# Designing a minibinder for kinesin light chain

The target is kinesin light chain from an unclassified Rotaria, possibly just one domain of it.

Target sequence: MKDYSKSLDYFQKCLTIYQQTLPERHPNQAITYSNIGDIHRLIGDYEKAIEFHRKALNIQENVQCNPLDCATTYINLGETYRQMKDYTTALTYYEKGLEIRENKLPKNHPDLAVVYHNLSKLYLSTRQYNMAMKNVQQAVEIAQEKLPSNHPHVLEYKETFEKIRKKM

Starting minibinder: MEEFKRKVREIVEMLAEKGALPESKANLSDEEISVLANFAARYIELVLEGSLEVYDVIAEAQKNGITKDLLFKVFDNYMHSLIH

All structures and binding effects here come from prediction, and none has been measured.

## 1. K18E and D76K

Q: Binder Lys18 contacts target Asn66 and Leu68, while binder Asp76 packs on target Phe11 and hydrogen-bonds to target Tyr18 and Thr32. What if both charges are reversed?

A: The predicted effect is negative, and the mutant finds no reliable binding position. Lysine cannot accept aspartate's hydrogen bonds, which may matter, but either swap could be responsible.

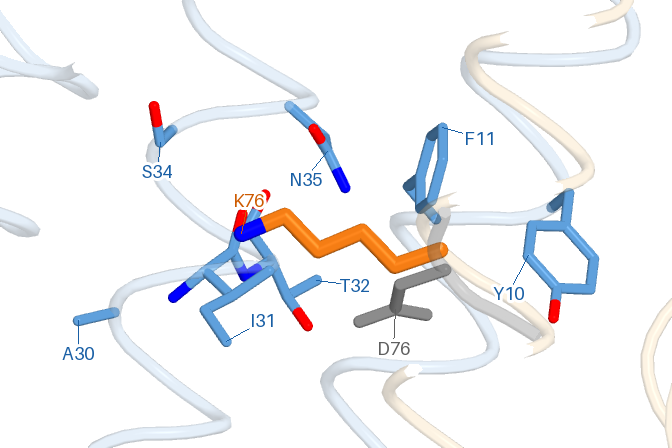
D76K, laid onto the earlier pose near target Tyr10, Phe11 and Thr32, with the old side chain gray, the new orange and the target blue. Throughout, dashed lines are the polar contacts of just the one model drawn; a bond that most other predictions lack is treated as absent in the text.

## 2. F75R and L82Q

Q: Binder Phe75 grazes target Tyr10, and binder Leu82 has no lasting partner. How do polar replacements fare?

A: They are predicted to be damaging. The model cannot place this mutant with confidence, and the original contacts do not explain why.

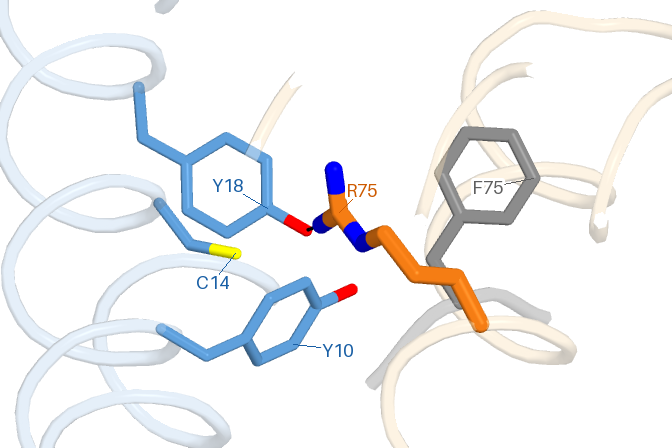
F75R with target Tyr10, Cys14 and Tyr18.

## 3. F75S

Q: What if binder Phe75, at the edge of target Tyr10, shrinks to serine?

A: The modelled interaction gets much stronger, making this mutant the current lead. Ser75 itself hardly reaches Tyr10, but binder Ile44 now packs on that ring and binder Asp76 hydrogen-bonds to it. Binder Lys18 gains a salt bridge with target Asp111. Removing bulk probably lets the neighbors settle.

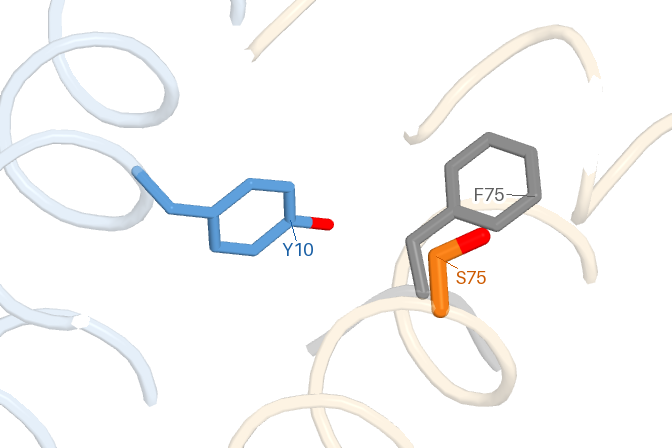
F75S with target Tyr10.

## 4. M79F

Q: Binder Met79, on helix 4, rests against target Tyr10 and Phe11. Does an aromatic ring suit this spot?

A: The modelled interface deteriorates. Phe79 keeps both contacts and adds target Ser7, but binder Asp76 loses its hydrogen bond to Tyr10. Flexible methionine may fit these rings better.

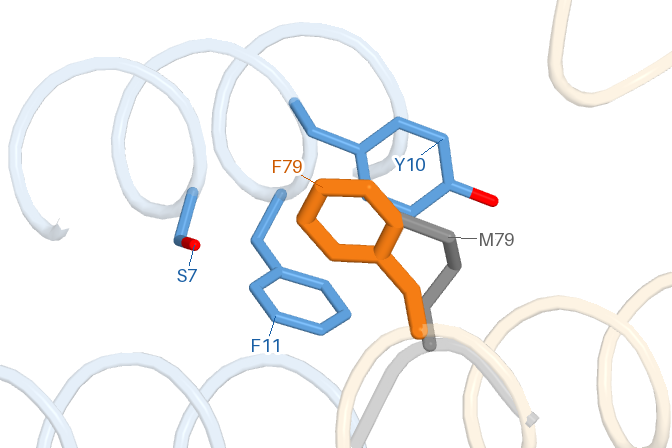
M79F with target Ser7, Tyr10 and Phe11.

## 5. V74A and S75F

Q: Binder Val74 has no regular target contact, and binder Ser75 skims target Tyr10. What follows from trimming one and enlarging the other?

A: The predicted effect is strongly negative, with no dependable docking. Phe75 reverses the earlier favorable swap, though Ala74 may contribute too.

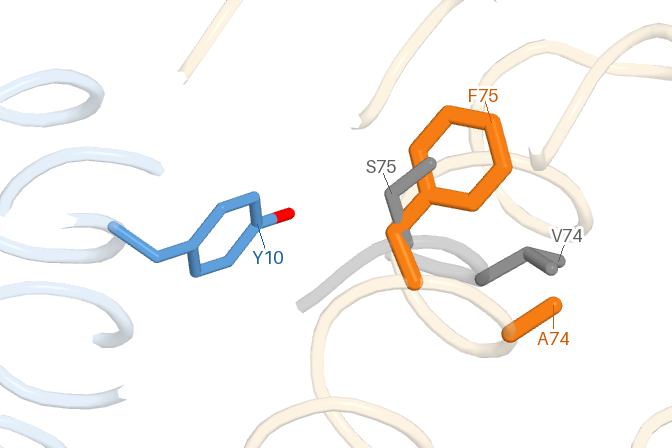
S75F and V74A with target Tyr10.

## 6. F72H

Q: Binder Phe72 packs against target Ile17, Tyr18 and Leu22. Can histidine stand in?

A: The swap is predicted to diminish binding. Of those partners, His72 keeps only Tyr18. A smaller, polar ring probably covers this hydrophobic patch less well.

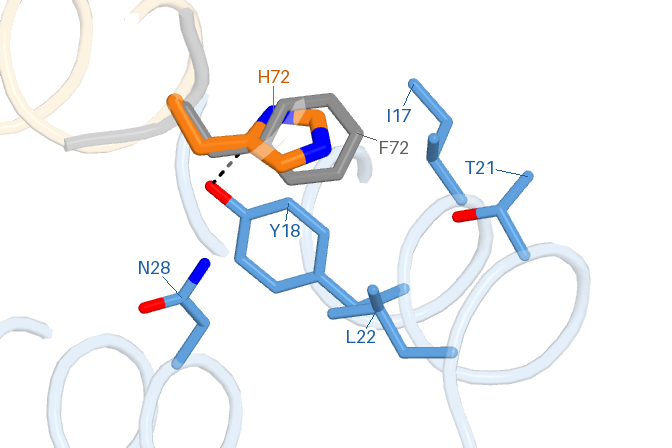
F72H with target Ile17, Tyr18 and Leu22.

## 7. A20K and I83V

Q: Binder Ala20, in a loop, brushes target Asn66, and binder Ile83 packs on target Tyr4 and Ile39. What do lysine and valine bring?

A: The pair is predicted to be advantageous and becomes the current lead. Lys20 forms a salt bridge with target Asp69, and Val83 adds target Leu42, although binder Lys18 lets go of target Asn66 and Asp111. Charge pairing, snugger packing or both could explain the gain.

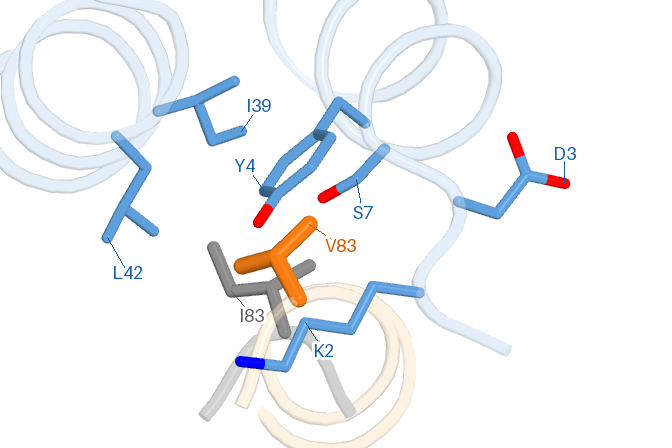
I83V with target Tyr4, Ile39 and Leu42.

## 8. I44R, F72Y, D76H and L82N

Q: Binder Ile44 grazes target Tyr10, and binder Phe72 covers target Tyr18 and Leu22. Binder Asp76 hydrogen-bonds to both tyrosines, and binder Leu82 makes a backbone bond to target Asp3. What if all four change?

A: The modelled interaction gets far weaker. Arg44 packs on Tyr10, and Tyr72 hydrogen-bonds to target Thr21. However, His76 trades the tyrosines for a bond to target Asn35, and Asn82 disengages. Those losses may outweigh the additions.

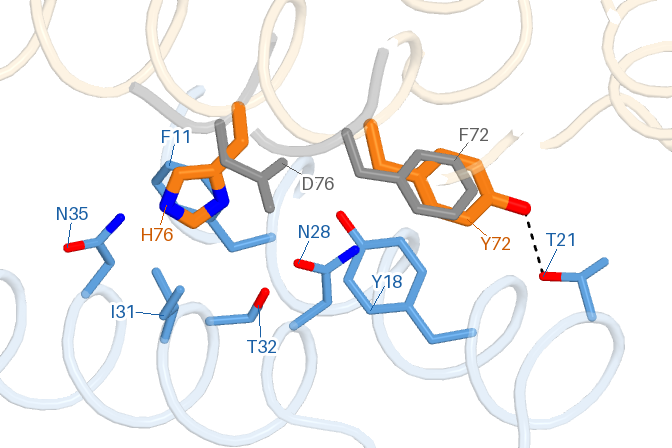
D76H and F72Y with target Tyr18, Thr21 and Asn35.

## 9. K18L and H80Y

Q: Binder Lys18 now lacks a steady partner, while binder His80 packs on target Phe11 and Asn35 and hydrogen-bonds to target Asp38. How do leucine and tyrosine compare?

A: They are predicted to be tolerated, leaving the current lead in place. Leu18 only brushes the surface around target Leu68. Tyr80 keeps histidine's contacts, plausibly because it also combines a ring with a hydrogen-bond donor.

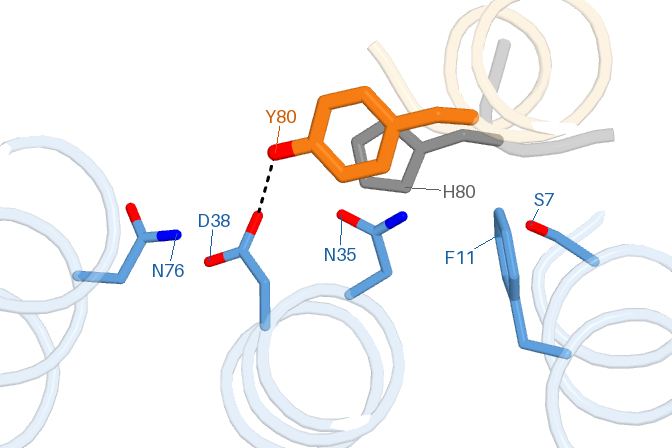
H80Y with target Phe11, Asn35 and Asp38.

## 10. V47I and M79D

Q: Binder Val47, on helix 2, packs on target Tyr10 and Ile17, and binder Met79 on target Lys6, Tyr10 and Phe11. What do an extra carbon and a negative charge do?

A: They are predicted to be highly damaging, and no convincing complex emerges. Burying aspartate against aromatic rings is probably costly, and isoleucine may crowd its site.

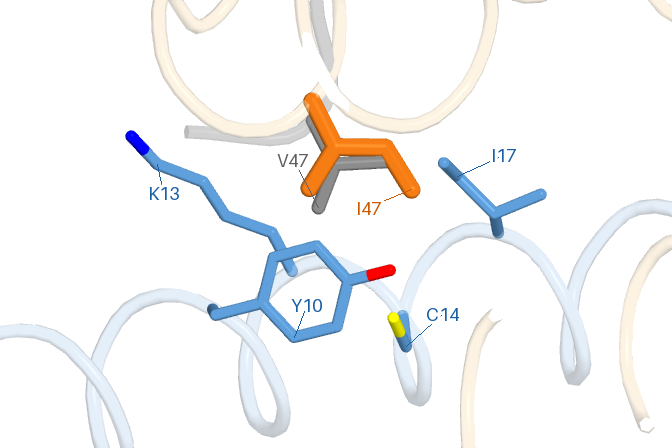
V47I with target Tyr10 and Ile17.

## 11. K68A and D76S

Q: Binder Lys68 hydrogen-bonds to the backbone of target Thr21, and binder Asp76 to target Tyr10 and Tyr18. What happens when both are shortened?

A: The predicted effect is neutral, and neither swap is kept. Ala68 loses contact and Ser76 retains only packing on target Phe11, but binder Tyr43 now bonds to target Tyr18, perhaps compensating.

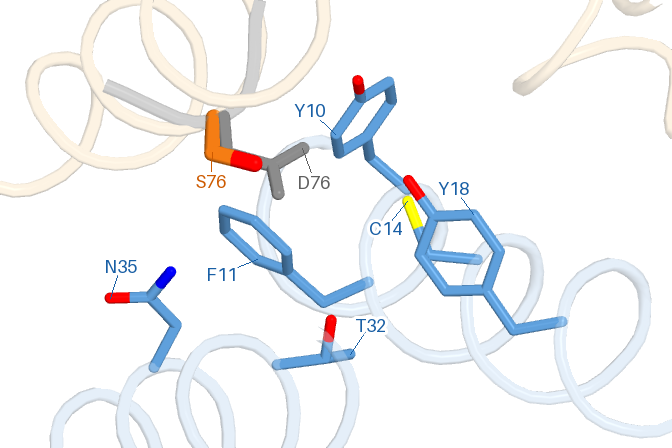
D76S with target Tyr10, Phe11 and Tyr18.

## 12. I44V, Y55A, F72R and H80D

Q: Binder Ile44 skims target Tyr10. Binder Tyr55 covers target Ile17, Gln20 and Thr21, binder Phe72 covers target Tyr18 and Leu22, and binder His80 bonds to target Asp38. How does replacing all four turn out?

A: The modelled interface deteriorates sharply, leaving no trustworthy arrangement. Lost aromatic packing is a likely factor, as is repulsion between Asp80 and target Asp38.

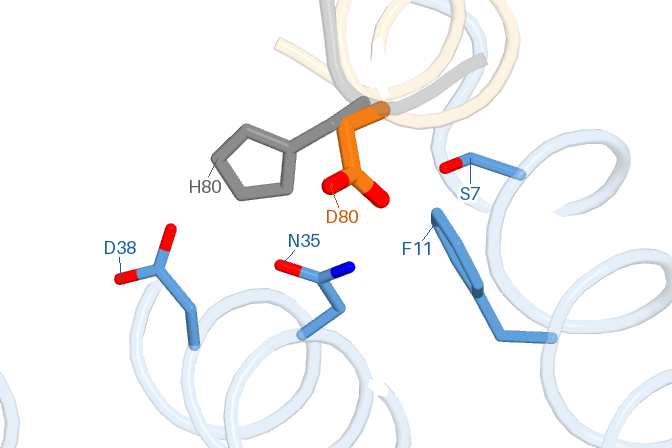
H80D, laid onto the earlier pose, with target Phe11, Asn35 and Asp38.

## 13. K18L

Q: Binder Lys18, on helix 1, has no consistent contact. What does leucine do alone?

A: Predicted binding is essentially unchanged, so the current lead stays. Leu18 packs on target Leu68, while binder Glu17 and Gly19 hydrogen-bond to target His109 and Asn66 respectively. These new contacts bring no evident gain.

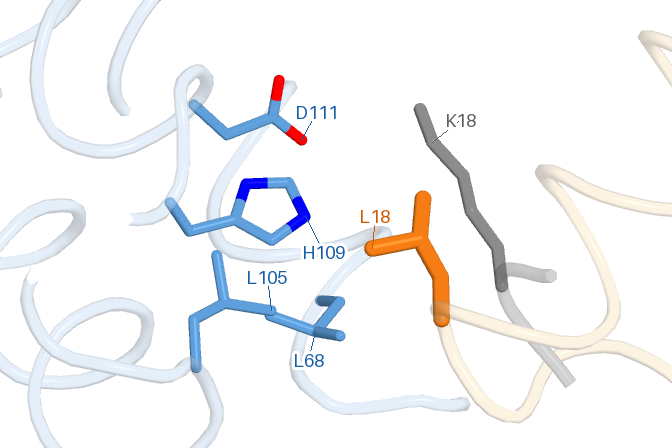
K18L with target Leu68, Leu105 and His109.

## 14. Y55I, I58F, L82V and V83T

Q: On helix 3, binder Tyr55 covers target Ile17, Gln20 and Thr21, with binder Ile58 barely in reach. Binder Leu82 bonds to target Asp3 through the backbone, and binder Val83 packs on target Tyr4, Ile39 and Leu42. What do these swaps yield?

A: The modelled interaction gets weaker. Val82 preserves its bond, but Ile55 keeps only Thr21, Phe58 has no steady partner, and Thr83 keeps only Tyr4. Reduced hydrophobic coverage is a plausible cause.

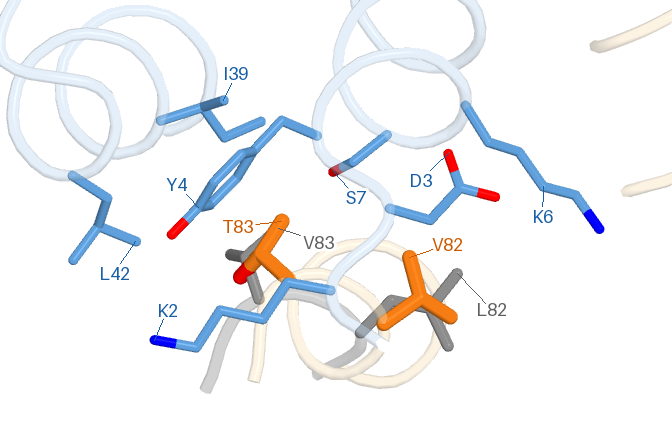
V83T and L82V with target Asp3, Tyr4, Ile39 and Leu42.

## 15. V47F and L82A

Q: Binder Val47 sits against target Tyr10 and Ile17, and the backbone of binder Leu82 bonds to target Asp3. What if the first grows and the second shrinks?

A: This is predicted to diminish binding greatly. Phe47 adds target Lys13 and Cys14, but binder Val54 and Tyr55 lose target Ile17, and Ala82 loses its bond. The ring may wedge helix 3 away.

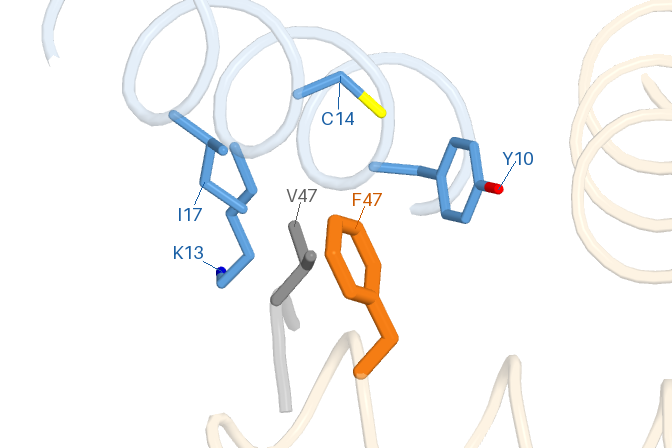
V47F with target Tyr10, Lys13, Cys14 and Ile17.

## 16. Y43R, S75F, H80L and V83I

Q: Binder Tyr43 packs on target Tyr10, which binder Ser75 skims. Binder His80 bonds to target Asp38, and binder Val83 meets target Tyr4, Ile39 and Leu42. What is the combined result?

A: The predicted effect is heavily negative. Ile83 keeps its partners, but Arg43 disengages and Leu80 cannot bond to Asp38. Phe75 packs on Tyr10 while binder Val47 loses it, again suggesting crowding, though no single swap can be blamed.

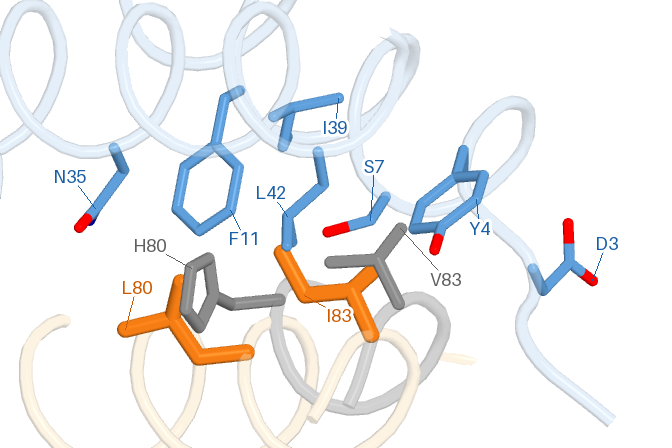
V83I and H80L with target Tyr4, Phe11, Ile39 and Leu42.

## 17. M14Y, K18L, Q62E and D76S

Q: Binder Met14, Lys18 and Gln62 have no stable partners, while binder Asp76 bonds to target Tyr10 and Tyr18. How does this mutant fare?

A: It is predicted to boost binding and becomes the current lead. Tyr14 packs on and hydrogen-bonds to target Asp111, Leu18 meets target Leu68, Ser76 bonds to target Tyr18, and Glu62 stays unengaged. K18L and D76S appeared in neutral mutants, so Tyr14 is a plausible contributor, but it is never tested alone.

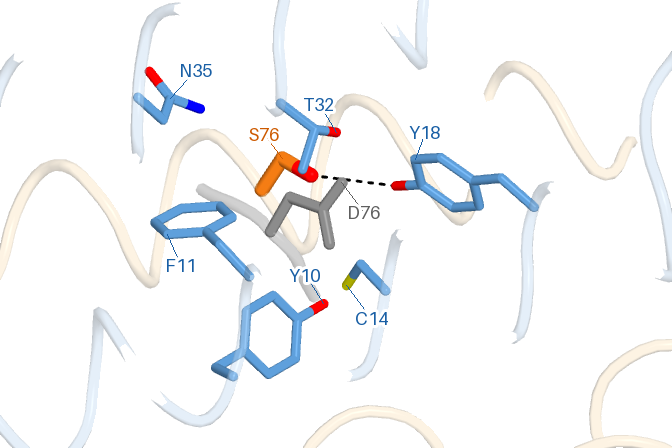
D76S with target Tyr10, Phe11 and Tyr18.

## What the predictions favor

The best design overall carries M14Y, K18L, A20K, Q62E, F75S, D76S and I83V. It is predicted to bind far better than the start, with a confidently modelled interface.

Final minibinder: MEEFKRKVREIVEYLAELGKLPESKANLSDEEISVLANFAARYIELVLEGSLEVYDVIAEAEKNGITKDLLFKVSSNYMHSLVH

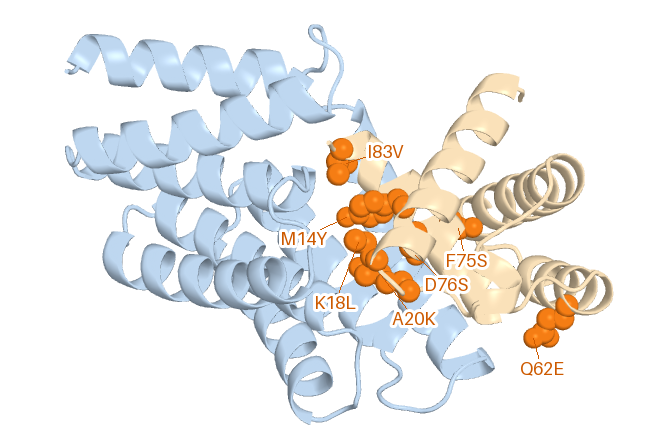
The final complex, with the target pale blue, the binder pale orange and changed side chains as orange spheres.

The predictions favor hydrophobic cover for target Tyr10, Phe11, Ile17, Tyr18 and Leu22, supplied by the binder's compact Val47, flexible Met79 and aromatic Tyr55 and Phe72, with Ile44, Leu48 and Val54 alongside. The clearest single lesson is to keep binder position 75 small. Position 76 accommodates aspartate or serine, either able to hydrogen-bond to target Tyr18.

Toward the edges, the favored binder has a donor ring at 80 for target Asp38, a small hydrophobe at 83 for target Tyr4 and Leu42, lysine at 20 for target Asp69 and tyrosine at 14 for target Asp111.

The predictions argue against phenylalanine at binder position 75 or 79 and histidine at 72. Less certainly, since these swaps came in groups, they disfavor extra bulk at 47, loss of the ring at 55, and acids at 79 or 80.